# Redesigning a minibinder against a Clostridium homing endonuclease domain protein

The target was the homing endonuclease LAGLIDADG domain-containing protein from Clostridium.

Target sequence: MREEDKAYIAGIIDGEGSIMLERIHKNQHPSPVVSVTSTTPELLKYLKTTLGSGTITKKTNYNKEKHKDCYTFVICYDSAINLLKDTYPYLIIKTKKLRAKMIIEEYKALTPRNGRYSEELLERKYEFYEKFRKIK

Starting minibinder sequence: GISPEEAYRILRYLFQQMAYYLRRRDEERFYDYLDLAYDFVYAFDPQLAGFLGYKLYGNFDRLSDEEFDEFVEQFLELFLEVVQ

In silico complex, binder last:
């Protein structure tokens, strides 16, 4: 991915994006998720094409008086981490930059590939999630 | 494996079960079928499965029948693109 694209996508994340740890499956600890919501589907198509991953959906608003249709781009798991690694140097909003840094630097070390957690590792993971959740 | 048409029909069946239990406000059965749908989709595309879970997991109480039916229609199109 070109440096221009990394910087532009970081701007999109700063302006309209969310960097999250979310429970995606009942049997999994919360996983990295990045989402971008926009009324401009062309922006989200750019994200999917440029990143080569992620899912776009449309939410139709049946209350036409107050709401426009909106679109959401969502990217999860390792692809979300890779996106954060690429965009981190260009993120400006401090809360988003801190969230990205925590995921980049700490998430994988706390998430064993075999899913087996020692008591100590579970405690460290809980502390990590609590710290992350408090970042506003 | 299985053909794209068979995969589509299986996922559609799982979503039909979820719609049935959503209308009856049976949360336990709804999530039982979501787990099956998640695991099925995961075998084809982990990102699409992640998206499924992100949109639906923990959302039972806030999810209307209309919102769910709309989501299912869009998701099946995305899934068909993945399986061809």
């Amino acid at each position: 991915m070109r440096e221009e694209d990394k910087a532009y996508i970081a701007g999109i994340i700063d302006g309209e994006g969310s960097i999250m740890l979310e429970r995606i499956h009942k049997n999994q600890h919360p996983s990295p998720v990045v989402s971008v919501t926009s009324t401009t589907p062309e922006l989200l198509k750019y994200l999917k094409t440029t990143l080569g991953s992620g899912t776009i959906t449309k939410k139709t608003n049946y209350n036409k008086e107050k709401h426009k249709d909106c679109y959401t781009f969502v990217i999860c798991y390792d692809s979300a981490i890779n996106l954060l690694k690429d965009t981190y140097p260009y993120l400006i909003i401090k809360t988003k930059k801190l969230r990205a840094k925590m995921i980049i630097e700490e998430y994988k070390a706390l998430t064993p590939r075999n899913g087996r957690y020692s008591e100590e590792l579970l405690e460290r993971k809980y502390e990590f999630y609590e710290k992350f959740r408090k970042i506003k | 494996g299985i053909s794209p048409e068979e995969a589509y029909r299986i996922l559609r069946y799982l979503f039909q079960q979820m719609a049935y239990y959503l209308r009856r406000r049976d949360e336990e059965r709804f999530y039982d079928y979501l787990d099956l749908a998640y695991d099925f989709v995961y075998a084809f595309d982990p990102q699409l499965a992640g998206f499924l879970g992100y949109k639906l997991y923990g959302n039972f109480d806030r999810l209307s029948d209309e919102e769910f039916d709309e989501f299912v229609e869009q998701f099946l199109e995305l899934f068909l693109e993945v399986v061809q």

All structures and outcomes below are computed predictions, with no binding measurements behind them.

## Trial 1: Q47E and F51W

Both replacements fell in binder helix 3. Q47 lay against the target's C76 and hydrogen-bonded to its backbone, while F51 covered target strand residues T55, T57 and V74.

The variant ranked far worse than the starting design, which remained the incumbent, or best design so far. It could not be placed reliably on the target. A new charge at 47 or a bulkier ring at 51 may have spoiled the fit, but their effects could not be separated.

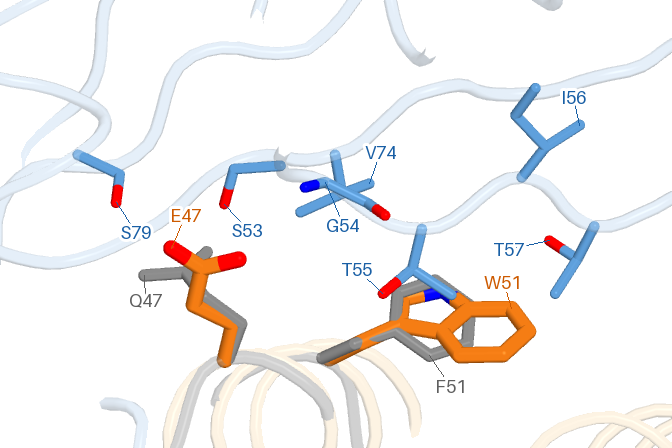
Q47E and F51W are overlaid on the earlier pose near target T55, T57 and V74, with old side chains gray, new ones orange and target residues blue. Only one of the repeated predictions is pictured each time, with dashes for its possible hydrogen bonds; the discussion ignores those that don't recur across predictions.

## Trial 2: Q47N and G53N

In helix 3, Q47N shortened the amide side chain that reached the backbone of target C76. G53N added a side chain where glycine had grazed target I24.

This pair ranked far worse and yielded no dependable binding pose. Asparagine might have fallen short at 47, or crowded its surroundings at 53.

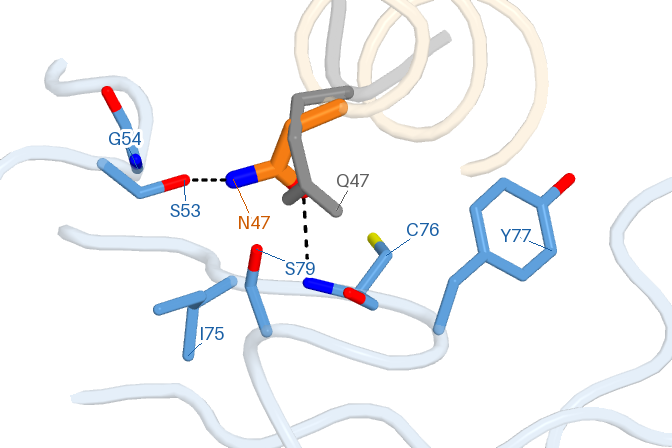
Q47N is shown beside target I75, C76 and Y77.

## Trial 3: D35N

D35, in binder helix 2, rested against target K26 and formed a salt bridge with it. D35N removed the charge while keeping nearly the same shape.

The ranking hardly moved, and the incumbent stayed. N35 only brushed target H25 and K26, which suggested that the salt bridge contributed little, as is common for charge pairs exposed to water.

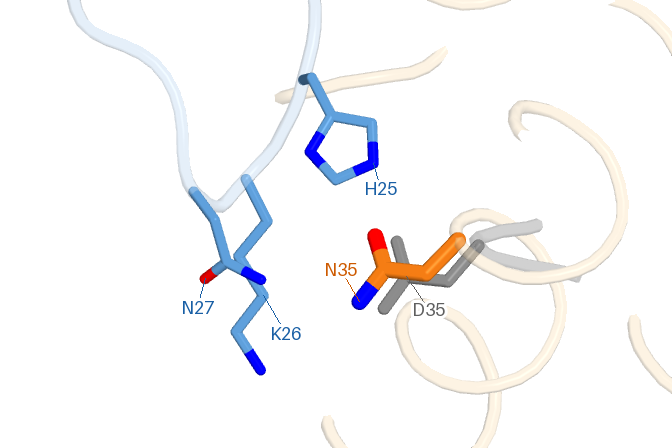
D35N appears with target H25, K26 and N27.

## Trial 4: G50I

G50 in helix 3 made only glancing contact with target I24, C76 and Y77. Its replacement, isoleucine, carried a branched hydrophobic side chain.

The design ranked far worse, and its position on the target became uncertain. Glycine probably let the helix approach closely, leaving too little room for isoleucine. A residue can matter for the space it leaves open.

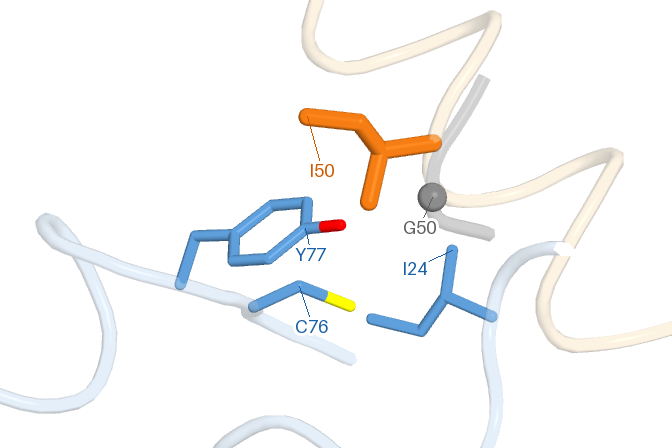
G50I is drawn among target I24, C76 and Y77.

## Trial 5: Y57H

Binder loop residue Y57 lay along the target loop formed by R23, I24, H25 and K26. Y57H exchanged its phenol for a smaller imidazole ring.

This variant ranked better and became the incumbent. H57 kept those contacts and added hydrogen bonds to the backbone of target R23 and K26, while binder Y38 gained contact with target I24. Histidine's compact ring, with nitrogens able to donate or accept hydrogen bonds, plausibly suited the loop's available backbone groups.

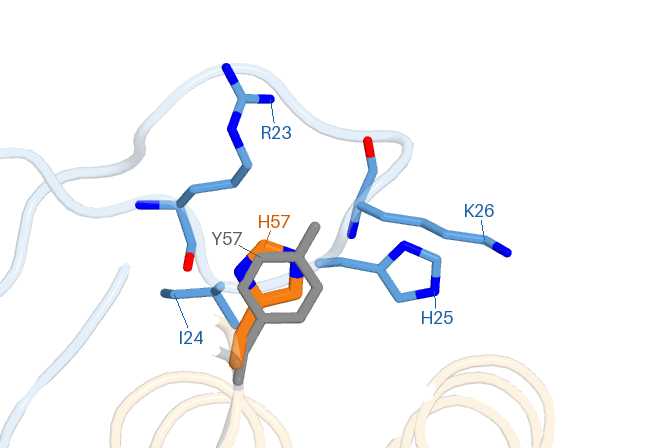
Y57H is shown along target residues R23 to K26.

## Trial 6: F51Y and H57Y

F51Y added a hydroxyl to the ring covering target T55, T57 and V74. H57Y restored tyrosine where histidine had hydrogen-bonded to the target loop.

Together they ranked worse than the incumbent. Y51 kept its packing and hydrogen-bonded to target T57. Y57, however, lost the backbone bonds and contact with target R23, and binder Y38 parted from target I24. The reversion could have accounted for the decline, so the effect of Y51 remained unknown.

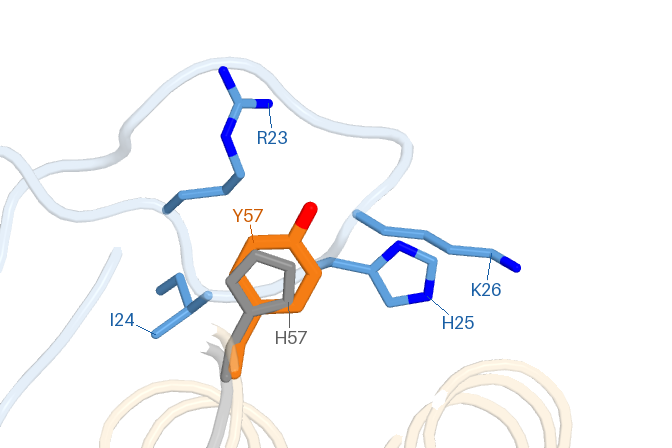
H57Y is pictured with target R23, I24, H25 and K26.

## Trial 7: Q47G and H57Y

Q47G removed the helix 3 side chain that engaged target C76, and H57Y replaced the histidine lying along target R23 to K26.

The result ranked worse. G47 had no lasting contact with the target. Y57 touched the same loop residues without the backbone bonds, and binder Y38 again lost target I24. Since tyrosine at 57 was already the less favored choice, the cost of removing glutamine was unclear.

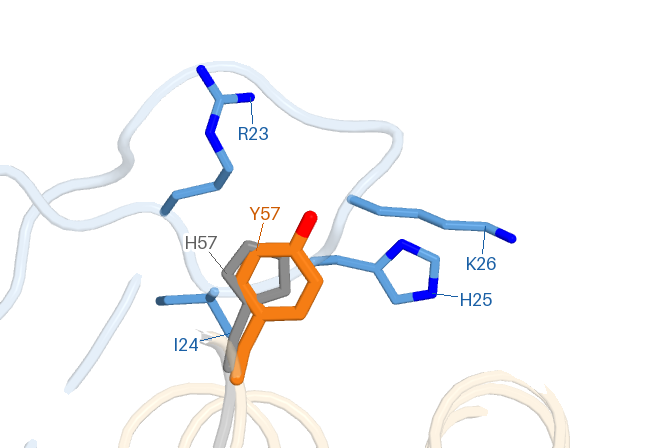
H57Y is seen against the target loop from R23 to K26.

## Trial 8: Q74E

Q74 in binder helix 4 leaned on target K58 and hydrogen-bonded to its backbone. Q74E replaced its neutral amide with a carboxylate of similar size.

This single replacement ranked far worse, with no trustworthy pose to inspect. Glutamate brings a negative charge and lacks glutamine's side-chain hydrogen-bond donor, and either difference may have been unfavorable beside the target strand.

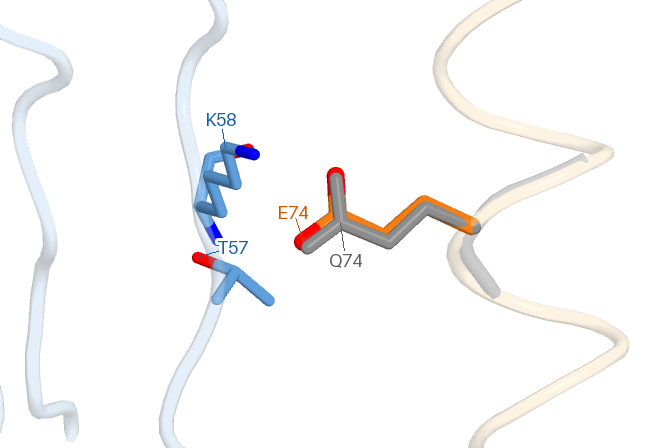
Q74E is superimposed on the earlier pose beside target T57 and K58.

## Trial 9: D39N and P46E

D39 in helix 2 lightly touched target H25, and P46 in helix 3 skimmed target Y77. D39N removed a negative charge, while P46E introduced one in place of proline.

The pair ranked better, and both replacements joined H57 in the incumbent. E46 settled against target Y77, N39 still only grazed target H25, and binder D35 lost its salt bridge to target K26. Glutamate's longer reach or release from proline's backbone constraint may have helped, although D39N could also have contributed.

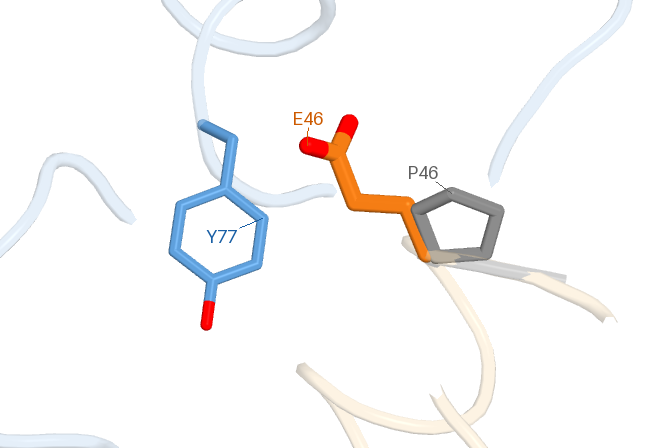
P46E is shown next to target Y77.

## Trial 10: E67M and V83I

These replacements lay in helix 4, where neither E67 nor V83 had a persistent contact with the target.

The variant ranked about level with the incumbent and was not kept. Neither M67 nor I83 engaged the target steadily, so the added hydrophobic surface apparently found no partner.

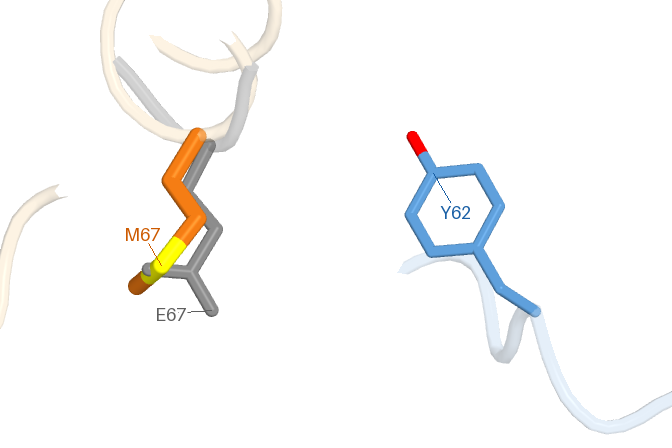
E67M is drawn with target Y62.

## Trial 11: E67M

E67M was next made alone, again replacing a helix 4 glutamate that had no regular partner on the target.

Once more the ranking was essentially unchanged, and the incumbent stood. M67 formed no stable contact. It therefore seemed unlikely that the previous trial had concealed opposing effects of its two replacements.

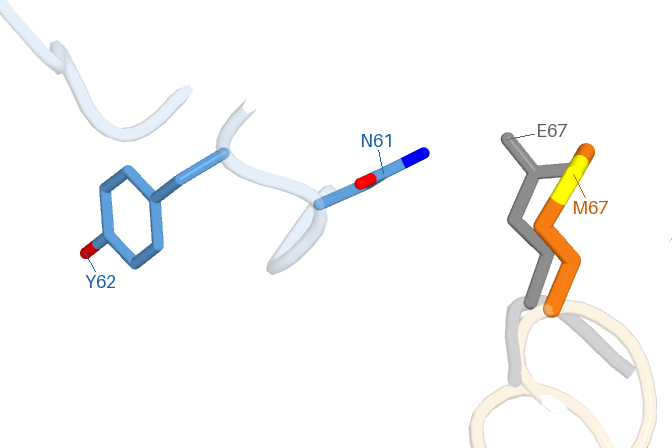
E67M appears with target N61 and Y62.

## Trial 12: F51L

F51 in helix 3 still covered target T55, T57 and V74. F51L kept the position hydrophobic but made it smaller and nonaromatic.

Leucine ranked far worse here, and no convincing pose emerged. It may have covered the strand surface less well in this particular sequence, but there were no reliable contacts to support that explanation.

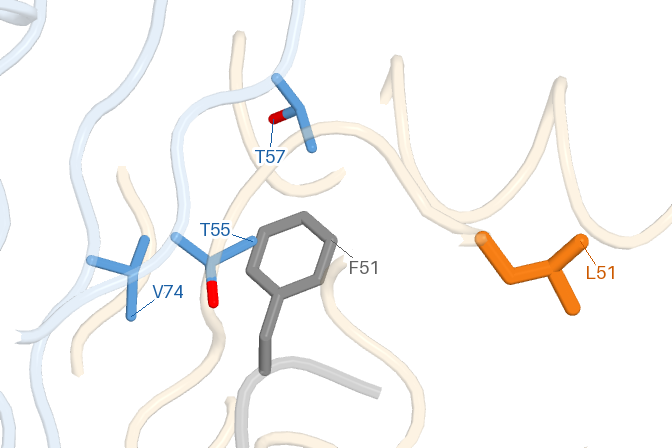
F51L is laid over the earlier pose at target T55, T57 and V74.

## Trial 13: H57F and Q74D

In the incumbent's model, H57 lay against target R23 to K26, now without its earlier hydrogen bonds. Q74 touched target T57 and bonded to the backbone of target K58. H57F made the ring nonpolar, and Q74D supplied a shorter, acidic side chain.

The combination ranked far worse. F57 retained only target I24 and H25, D74 lost steady contact, and binder Y38 slipped off target I24. Poorer loop coverage and insufficient reach at 74 were both plausible causes.

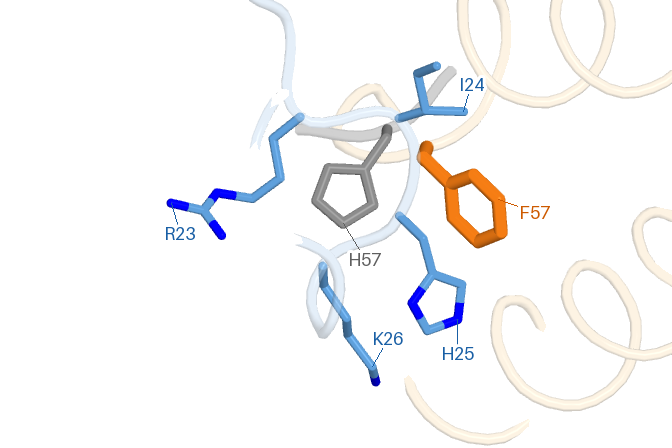
H57F is shown with target residues R23 to K26.

## Trial 14: S64L and Q74L

Leucine replaced both S64, a binder loop residue with no sustained target contact, and Q74, which met target T57 and the K58 backbone.

This design also ranked far worse. L64 remained unengaged, while L74 touched target T57 but lacked the hydrogen bond. Binder E66 and E67 gained backbone hydrogen bonds to target Y62, and E66 also rested against it, yet these additions did not compensate. Losing the amide at 74 was a likely cause, though S64L was not tested separately.

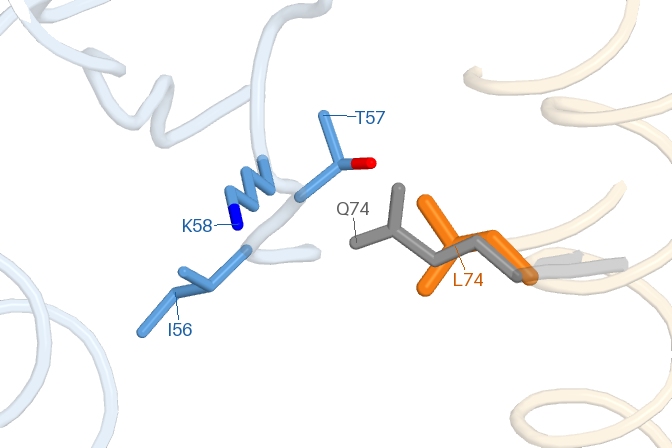
Q74L is pictured beside target I56, T57 and K58.

## Trial 15: D32E and F51L

D32E lengthened a helix 2 side chain that formed a salt bridge with target K26. F51L replaced the aromatic ring over target T55, T57 and V74.

The pair ranked better and was carried forward as the incumbent. L51 kept phenylalanine's partners, whereas E32 had no steady target contact and binder D35 lost its packing against target H25. In helix 4, E67 gained a salt bridge to target K59, and E70 gained hydrogen bonds to the side chain and backbone of target T60.

F51L alone had ranked far worse against the same incumbent, so D32E made the difference when leucine was present. The local contacts did not explain why. Perhaps releasing target K26 allowed a shift that engaged helix 4 more fully.

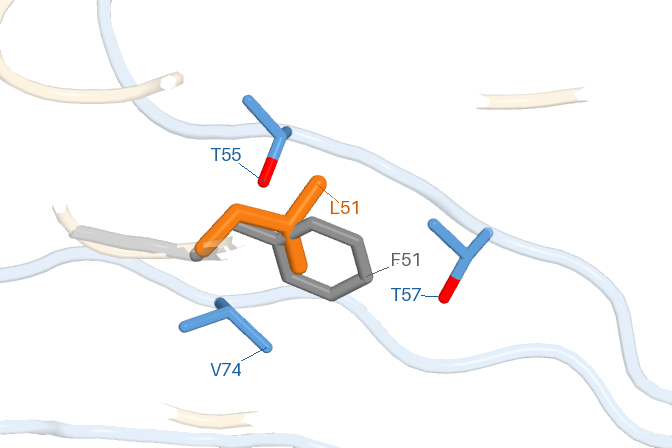
F51L is shown facing target T55, T57 and V74.

## Trial 16: Y38R and A49G

Y38 in helix 2 nestled against target I24 and H25 and hydrogen-bonded to target Q28 and Y77. A49 in helix 3 just reached target I24. They became arginine and glycine, respectively.

Against the incumbent, this ranked far worse. R38 kept only target H25, and G49 faintly touched target I24 and Y77. Binder N39 gained a hydrogen bond to target H25, and binder Y42 met target Y77. Flexible arginine probably could not reproduce tyrosine's rigid ring and well-placed hydroxyl, although glycine may also have destabilized the helix.

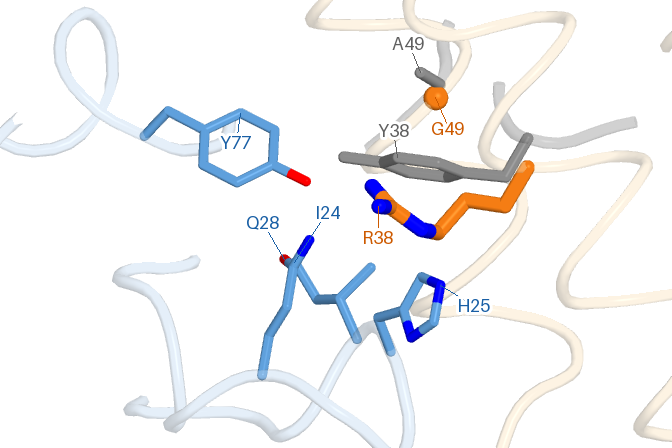
Y38R and A49G are drawn with target I24, H25, Q28 and Y77.

## Trial 17: H57Y and Q74E

Binder H57 now touched target R23, I24 and K26, while Q74 lay against target T57 and K58 and bonded to the latter's backbone. They were replaced by tyrosine and glutamate.

The variant ranked far worse, leaving the incumbent in place. Y57 traded target R23 for H25. E74 kept glutamine's contacts, including a backbone hydrogen bond, but binder E67 lost its salt bridge to target K59, and E70 its bond to the target T60 backbone. Each replacement had been disfavored before. The contacts at 74 did not explain the decline, though extra negative charge may have disturbed the seating of helix 4.

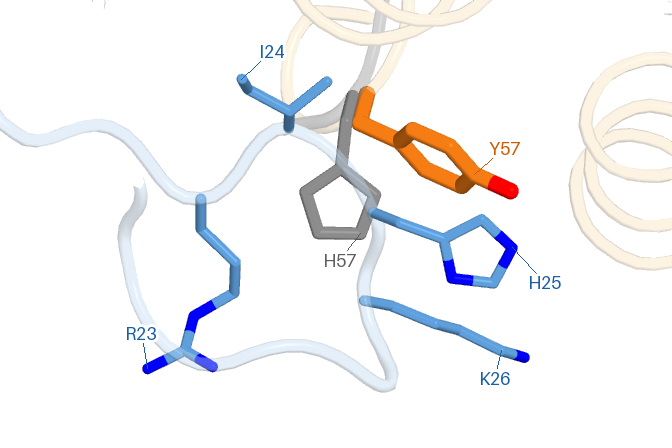
H57Y appears alongside target R23, I24, H25 and K26.

## The final design

The best design came from trial 15 and carried D32E, D39N, P46E, F51L and Y57H. It ranked far better than the start, and its interface was predicted with confidence.

Final sequence: GISPEEAYRILRYLFQQMAYYLRRRDEERFYEYLDLAYNFVYAFDEQLAGLLGYKLHGNFDRLSDEEFDEFVEQFLELFLEVVQ

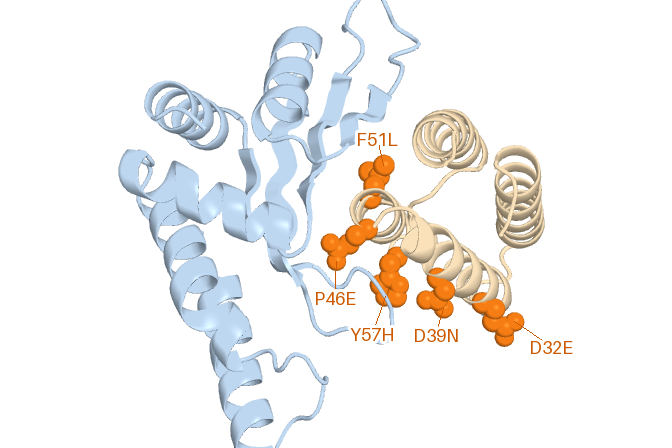
The final complex shows the target in pale blue and the binder in pale orange, with side chains that differ from the start as orange spheres.

## What the target wants from a binder

Along the target loop from R23 to Q28, the predictions favored histidine at binder position 57 over larger aromatic rings. They also supported keeping tyrosine at 38, which combined packing with hydrogen bonds to target Q28 and Y77. Nearby, binder E46 met target Y77, although it was favored only in a joint test with N39.

Across the target's strands, the favored design used nonpolar packing. Binder Y54, never varied, covered target M20, E22, V33 and V74. Position 51 covered target T55, T57 and V74 with phenylalanine, or with leucine when accompanied by E32. Neutral glutamines at 47 and 74 reached the backbones of target C76 and K58, with the clearer evidence at 74. Binder E67 and E70 added polar contacts to target K59 and T60, though E67 had been replaceable before its salt bridge formed.

The predictions argued against bulk at binder position 50, an acid at 74, and leucine at 51 on its own. Arginine at 38, tryptophan at 51 and replacements at 47 also warranted caution, although they were tested only in pairs. Salt bridges to target K26 appeared dispensable.